Engineer: The target is a ribonuclease HI family protein from Nitrospirota.

Target sequence: MEQRNQMDQTVCLRRRERRPPATIKSALSEIAPSRSSDCIEVWYDGCCEPVNPGGNAACGIVIKRGGQVLWQESRYIGSGPAMSNNVAEYGGMIAALEYLIEKGLTHFPVVLHGDSMLSVRQMTGEWRIKGGRYLPYYLKAKELARQFSDITFLWIPREENAEADTLSKAVLKEQGIRFRIQKEENGVGGRRP

Starting minibinder: SEIEVRYLRIEIRQDREYLRESEAQARVLRRSGTAQERRINREALRELRQNLRDLEAALRRYQ

The predicted pose of the binder on its target:
Amino acid sequence: MEQRNQMDQTVCLRRRERRPPATIKSALSEIAPSRSSDCIEVWYDGCCEPVNPGGNAACGIVIKRGGQVLWQESRYIGSGPAMSNNVAEYGGMIAALEYLIEKGLTHFPVVLHGDSMLSVRQMTGEWRIKGGRYLPYYLKAKELARQFSDITFLWIPREENAEADTLSKAVLKEQGIRFRIQKEENGVGGRRP
Amino acid sequence: SEIEVRYLRIEIRQDREYLRESEAQARVLRRSGTAQERRINREALRELRQNLRDLEAALRRYQ
Repeated sequence: MEQRNQMDQTVCLRRRERRPPATIKSALSEIAPSRSSDCIEVWYDGCCEPVNPGGNAACGIVIKRGGQVLWQESRYIGSGPAMSNNVAEYGGMIAALEYLIEKGLTHFPVVLHGDSMLSVRQMTGEWRIKGGRYLPYYLKAKELARQFSDITFLWIPREENAEADTLSKAVLKEQGIRFRIQKEENGVGGRRP
Repeated sequence: SEIEVRYLRIEIRQDREYLRESEAQARVLRRSGTAQERRINREALRELRQNLRDLEAALRRYQ
């Protein structure tokens, strides 16, 4: 009964007010028909290094349309006590939305892929945001998202977000900022290659 | 789903590490920090604890 994946390959819903997010079809084993070349896909990721919170926040954004890269960026956000990986995550989301608004692309279907369950669930409304230093960024992202006619926020495993992850770290590496090192392995201190 | 549970556990583990680091920083700042530094650290701790509560509650719903 709650299995909306019983829909056929045709247009699935007549009731637009009640339709689920953009994943109307059962997607797991289904090969989607070729997407319209108008569909826009975003991948974003944020990081805060070498400490979180309080380090250097940066984000990475990749935007594709019809499978081709439309835009990508490695963006430094800021440093200091107000910065965190969550601020950076929302920063990437905001940067992508602002780019699409500036380019006049708000009437195309847009899917944003993020690998943080916290932020994605907050944007979908599944989780309430109760405050924090990223609250203004969340509110900004929601305001921007309202300008889109068909927008979906989708959680993905981090292994599927590698391009955005790499970009999020690229600007910090260019600035010589040290990264956290896993506990079992210490990097060479002090000098940067 | 099982994938979501797996990645919730990973996200929780990572945030617990951040919390422990912020708690260690609090001990340093108690000895040698400014009032502003201590206040900022307390705000970060509050946020991390709240985020963990949300993630852990979500994980419990899958169990």

Analyst: All structures and binding effects here are predictions from modelled interfaces, not measurements.

Engineer: Rate the binder substitutions Ile3Glu and Ser22Ala as positive, negative or null for affinity.

Analyst: Negative, most likely. In helix 1, Ile3 rests against the target's Trp155, whereas glutamate gives that up and sits near the like-charged target Glu160. Position 22 loses a faint touch on target Pro53, and the salt bridge from binder Glu17 to target Arg180 disappears. Lost packing and repulsion are plausible causes.

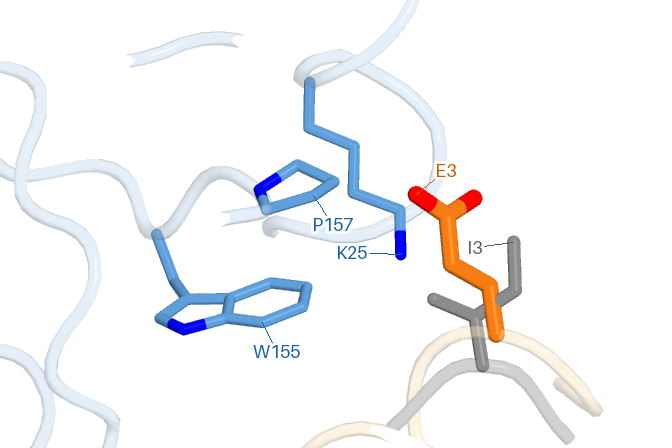
Ile3Glu beside Lys25, Trp155 and Pro157, with the old side chain gray, the new one orange and target residues blue. These views use one predicted model apiece and draw its polar contacts as dashes; only those that persist from model to model count as bonds in the text.

Engineer: What's the likely effect of Tyr7Arg with Leu8Ala?

Analyst: Likely a large loss in binding. Tyr7 lies against the target's Trp155 and Pro157 and hydrogen-bonds to its Glu159, while Leu8 covers its Met117. The variant has no reliable placement, perhaps because both the ring and the leucine's nonpolar bulk are gone.

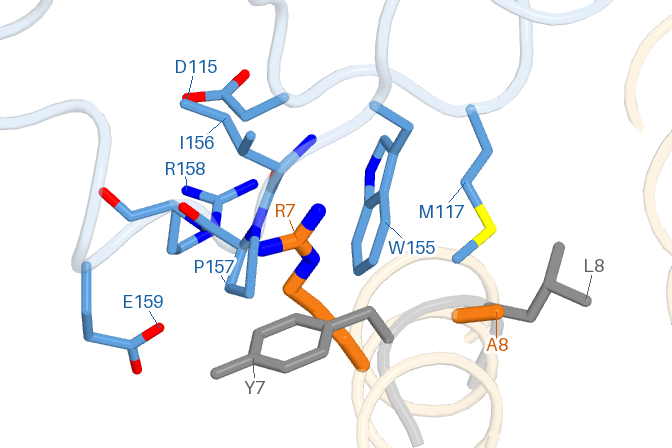
Tyr7Arg and Leu8Ala near target Met117, Trp155, Pro157 and Glu159.

Engineer: What consequence do Glu11Gln and Tyr18Ile have for binding?

Analyst: Binding is predicted to become much weaker, with no dependable pose. Glu11 hydrogen-bonds to the target's Ser116 and Met117 backbone, and Tyr18 leans on its Asn52 and Arg180. Glutamine removes a charge and isoleucine an aromatic ring, and either could be responsible.

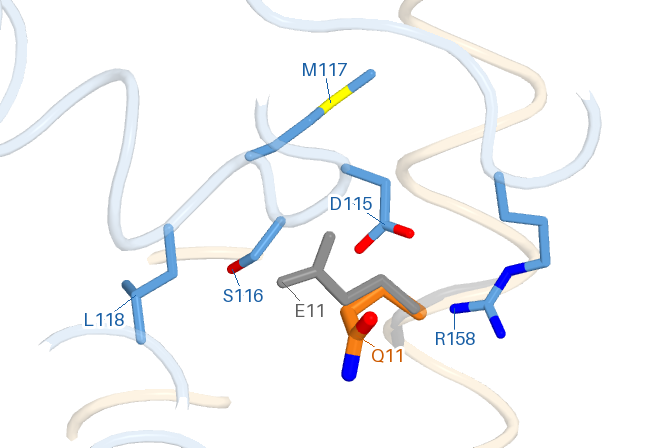
Glu11Gln beside target Ser116, Met117 and Leu118.

Engineer: How would you rate Ile3Ala with Glu43Pro?

Analyst: Strongly negative, most likely, and the binder's position becomes uncertain. Alanine offers the target's Trp155 less surface than Ile3 does. Glu43 only grazes target Arg133, but proline there could disrupt helix 2.

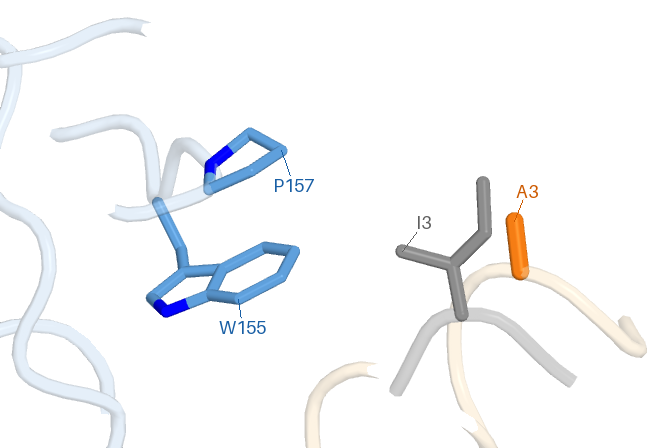
Ile3Ala beside target Trp155 and Pro157.

Engineer: What's the likely effect of Asp54Leu?

Analyst: Likely a large gain, making this the best design so far. In helix 2, Asp54 holds a charge against the target's Trp127. Leucine contacts both that ring and target Leu118, so a nonpolar side chain seems to suit this patch. Binder Gln50 also gains hydrogen bonds to the target backbone at Lys130 and Gly131.

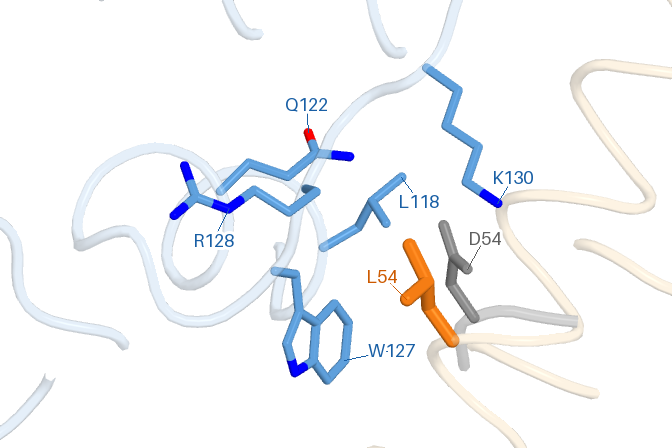
Asp54Leu near target Leu118, Trp127 and Lys130.

Engineer: On that design, what do Glu21Trp and Asn51Leu do to binding?

Analyst: It is expected to weaken sharply, and no convincing pose emerges. Tryptophan cannot make Glu21's salt bridge to target Arg180. Asn51 touches the target's Leu118 and hydrogen-bonds to its Tyr134, a bond leucine's side chain cannot form. Their separate effects are unknown.

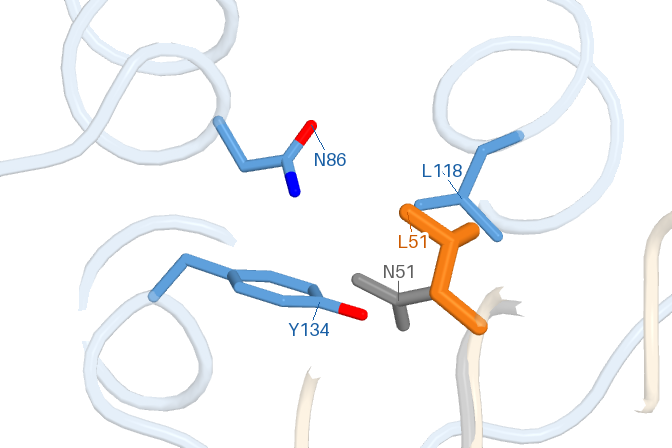
Asn51Leu near target Asn86, Leu118 and Tyr134.

Engineer: Rate Ile40Met with Asn51Ile.

Analyst: Positive, most likely, and both carry forward in the best design so far. Met40 meets target Pro81 as isoleucine did. Ile51 keeps contact with the target's Leu118 and Tyr134 without asparagine's hydrogen bond, so that bond appears dispensable. Binder Glu11 and Gln50 also lose their bonds to target Ser116 and Lys130, respectively. A better nonpolar fit may compensate, though the contacts alone don't explain the gain.

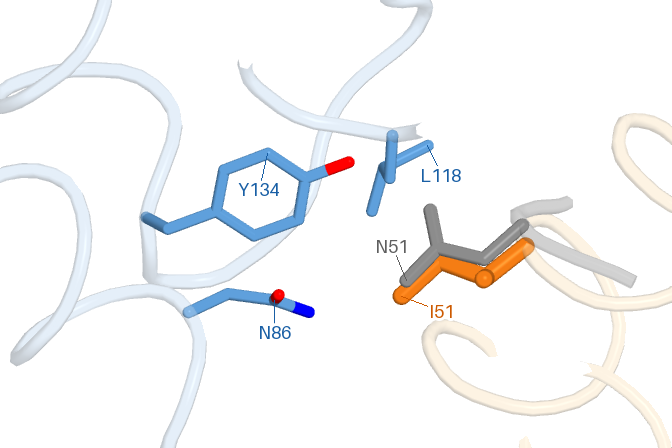
Asn51Ile near target Asn86, Leu118 and Tyr134.

Engineer: What's the likely effect of Leu54Arg?

Analyst: Likely a large loss. Leucine nestles against the target's Leu118 and Trp127, whereas arginine finds no lasting partner and the binder docks differently. Like aspartate before it, a charged side chain seems a poor match here.

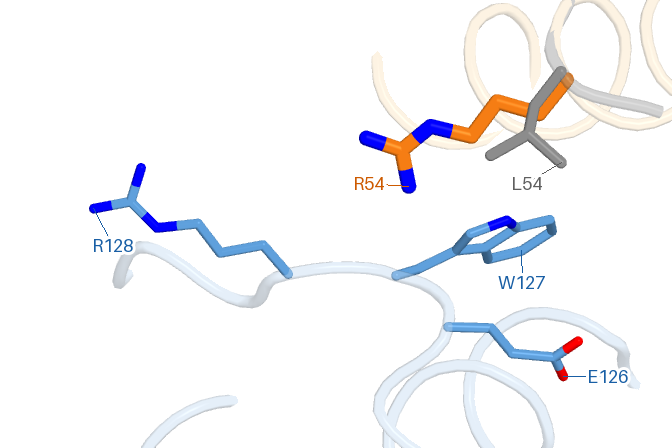
Leu54Arg near target Glu126, Trp127 and Arg128.

Engineer: What consequence do Met40Asp and Ala58Gly have?

Analyst: Predicted binding becomes stronger, and both join the best design so far. Asp40 retains the contact with target Pro81 and adds a salt bridge to target Arg133. Gly58 merely brushes target Trp127, which alanine sat against. The new charge pair may help, but the two substitutions aren't separated.

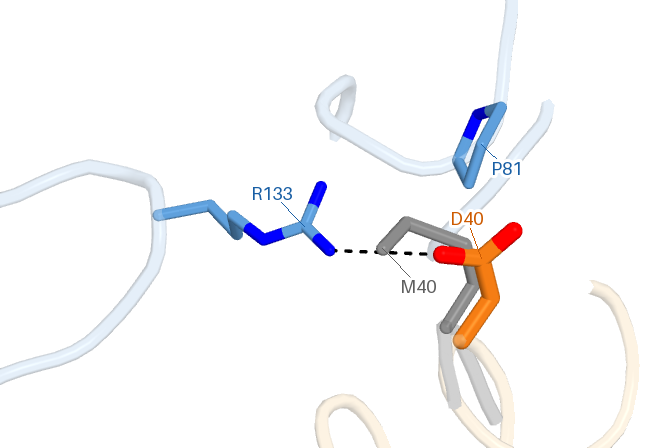
Met40Asp beside target Pro81 and Arg133.

Engineer: Rate Glu17Lys with Glu47Gln.

Analyst: Strongly negative, most likely. Lys17 loses the salt bridge to target Arg180 and only skims target Lys183. Glu47 touches the target's Gly132 and Tyr134 and hydrogen-bonds to its Arg133 backbone, but glutamine keeps only Gly132. The binder shifts, and its Gln50 loses the bond to target Gly131. Both substitutions remove acids near target arginines, which may explain the loss.

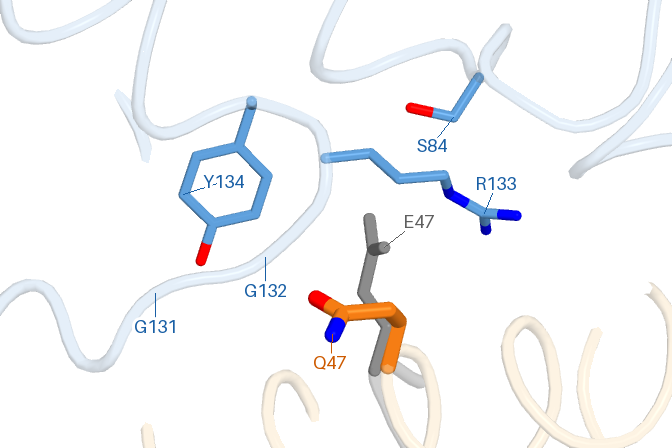
Glu47Gln near target Gly132, Arg133 and Tyr134.

Engineer: What's the likely effect of Glu11Tyr?

Analyst: Likely a large loss, with no trustworthy pose. In the best design so far, Glu11 hydrogen-bonds to the backbone of the target's Met117 and Leu118, at the start of a helix. Exposed backbone NH groups favor a carboxylate, which a neutral ring probably cannot replace. This lone substitution shows that position 11 matters in its own right.

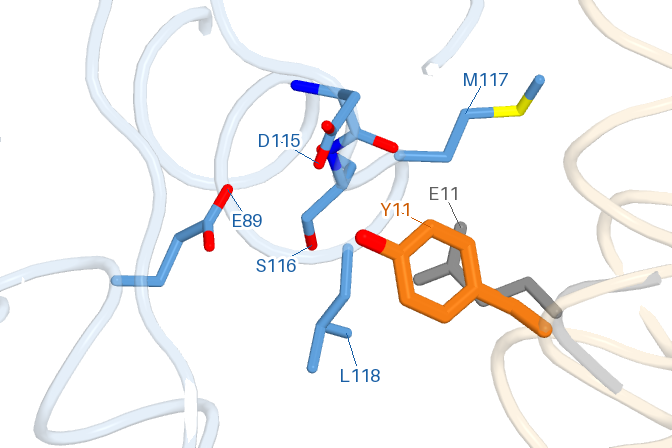
Glu11Tyr beside target Ser116, Met117 and Leu118.

Engineer: How do Tyr18Asn and Arg61Met affect binding?

Analyst: It is predicted to become weaker. Tyr18 spans the target's Asn52 and Arg180, while the shorter asparagine hardly reaches Asn52. Methionine drops Arg61's glancing contacts with target Glu126 and Trp127. The missing ring seems the likelier cause.

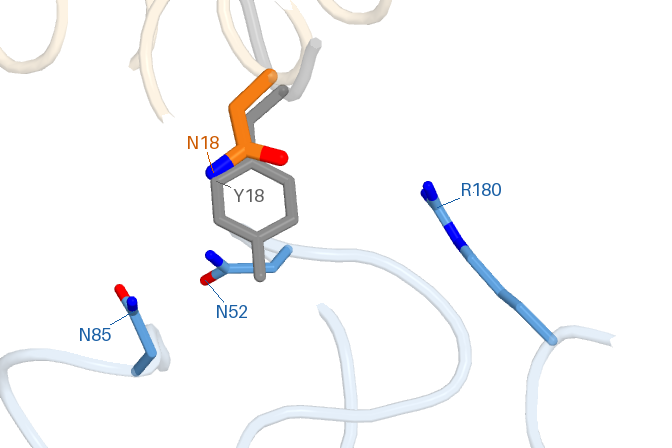
Tyr18Asn near target Asn52, Asn85 and Arg180.

Engineer: Rate Tyr18Met with Glu47Val.

Analyst: Strongly negative, most likely, and the binder has no settled placement. Methionine lacks tyrosine's flat face for the target's Asn52 and Arg180, and valine's side chain cannot reproduce Glu47's bond to the target's Arg133 backbone. Either could contribute.

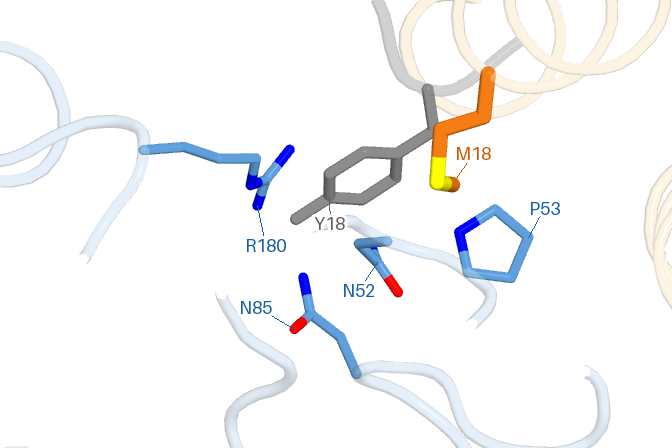
Tyr18Met near target Asn52, Pro53 and Arg180.

Engineer: What's the likely effect of Glu11His with Glu21Gln?

Analyst: Likely a large loss, with the binder in another pose. His11 leaves the target's Met117 and Leu118 backbone for its Ile31 and Leu154. Gln21 trades the salt bridge with target Arg180 for contact with Met117 and Trp127. This suggests that one or both acids hold helix 1 in place.

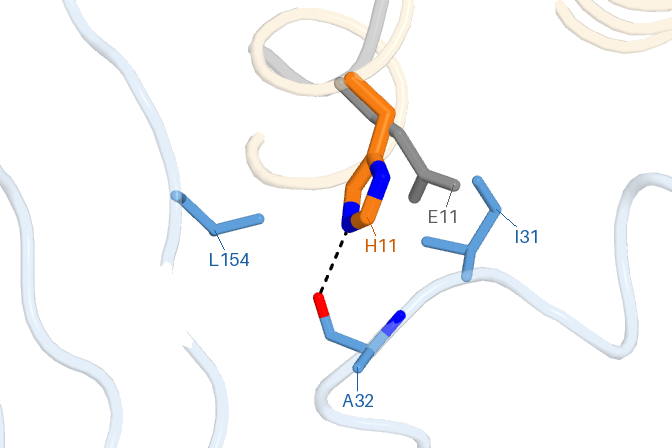
Glu11His near target Ile31, Ala32 and Leu154.

Engineer: What consequence does Gln14Asn have?

Analyst: Essentially none is predicted, and Gln14 stays. It only grazes target Arg180, so the shorter asparagine, with no consistent contact, probably has little to lose.

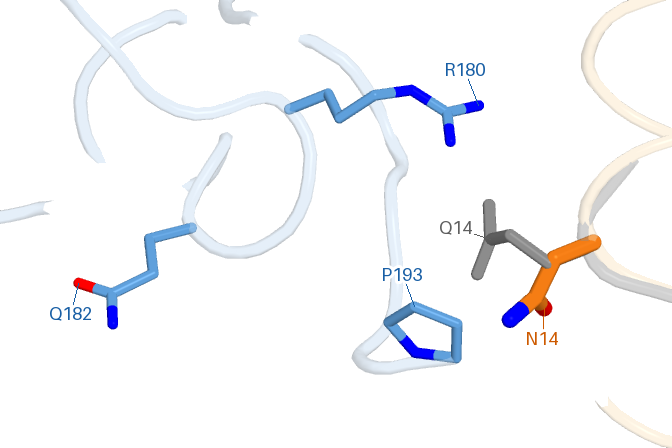
Gln14Asn near target Arg180, Gln182 and Pro193.

Engineer: Rate Asp40Met with Leu54Ile.

Analyst: Null, most likely, so neither is kept. Met40 still touches target Pro81 but loses the salt bridge to target Arg133. That arginine pairs with binder Glu47 instead and loses contact with binder Glu43. Ile54 reaches target Trp127 as well as Leu118, whereas leucine in this design contacts only Leu118. Gains and losses may cancel, so Asp40's bridge doesn't look essential.

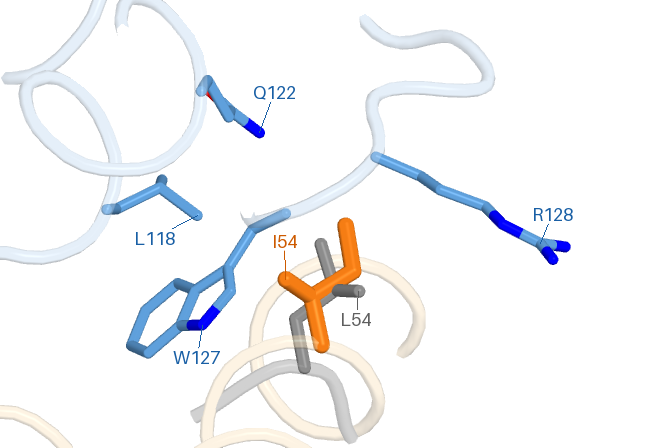
Leu54Ile near target Leu118, Gln122 and Trp127.

Engineer: What's the likely effect of Tyr62His?

Analyst: Likely no real change, and Tyr62 stays. At the end of helix 2, either ring makes only a marginal contact with target Arg121.

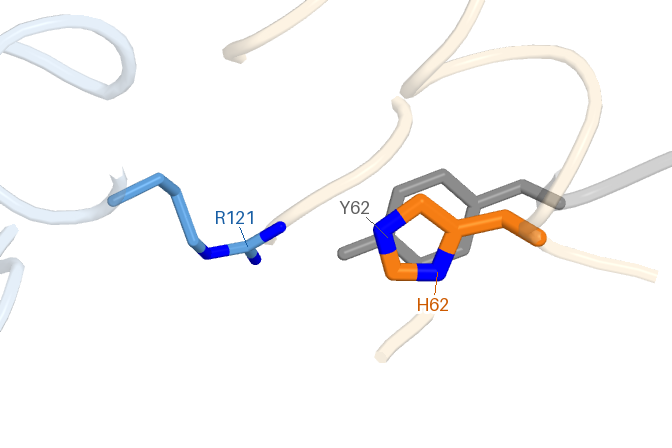
Tyr62His beside target Arg121.

Engineer: Which design is best overall?

Analyst: The one carrying Ile40Asp, Asn51Ile, Asp54Leu and Ala58Gly. It has a confidently modelled interface and is predicted to bind far better than the starting design.

Final sequence: SEIEVRYLRIEIRQDREYLRESEAQARVLRRSGTAQERRDNREALRELRQILRLLEAGLRRYQ

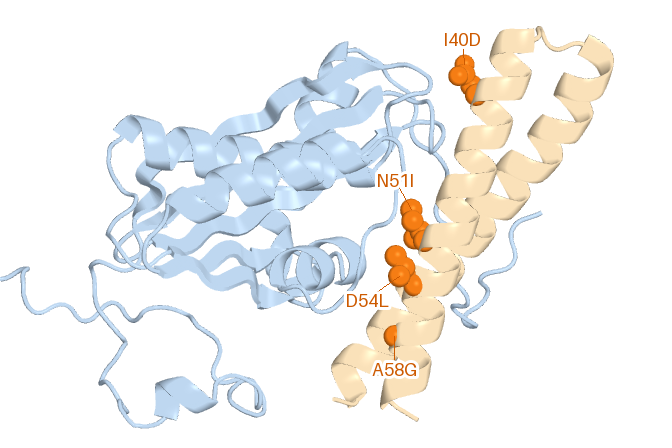
The final complex, with the target pale blue, the binder pale orange and side chains that differ from the start as orange spheres.

Engineer: What does this target want from a binder?

Analyst: The predictions favor nonpolar side chains at binder positions 51, 54 and 55, against the target's Leu118, Trp127 and Tyr134. Leucine at 54 gives the clearest gain, and isoleucine appears tolerated there. They also favor Glu11, facing the target backbone at Met117 and Leu118.

With less certainty, since the evidence comes from paired substitutions, they favor keeping binder Ile3, Tyr7 and Leu8 over the target's Trp155 and Met117, and binder Tyr18, Glu17 and Glu21 around its Arg180. The same goes for binder Glu47 at the loop bearing target Arg133. Binder Glu4, never varied, adds a salt bridge to target Arg121, while positions 14, 40 and 62 seem more forgiving.

The predictions argue against a charge at binder position 54, replacing Glu11, stripping the acids or rings that face target Arg180, and probably proline within helix 2.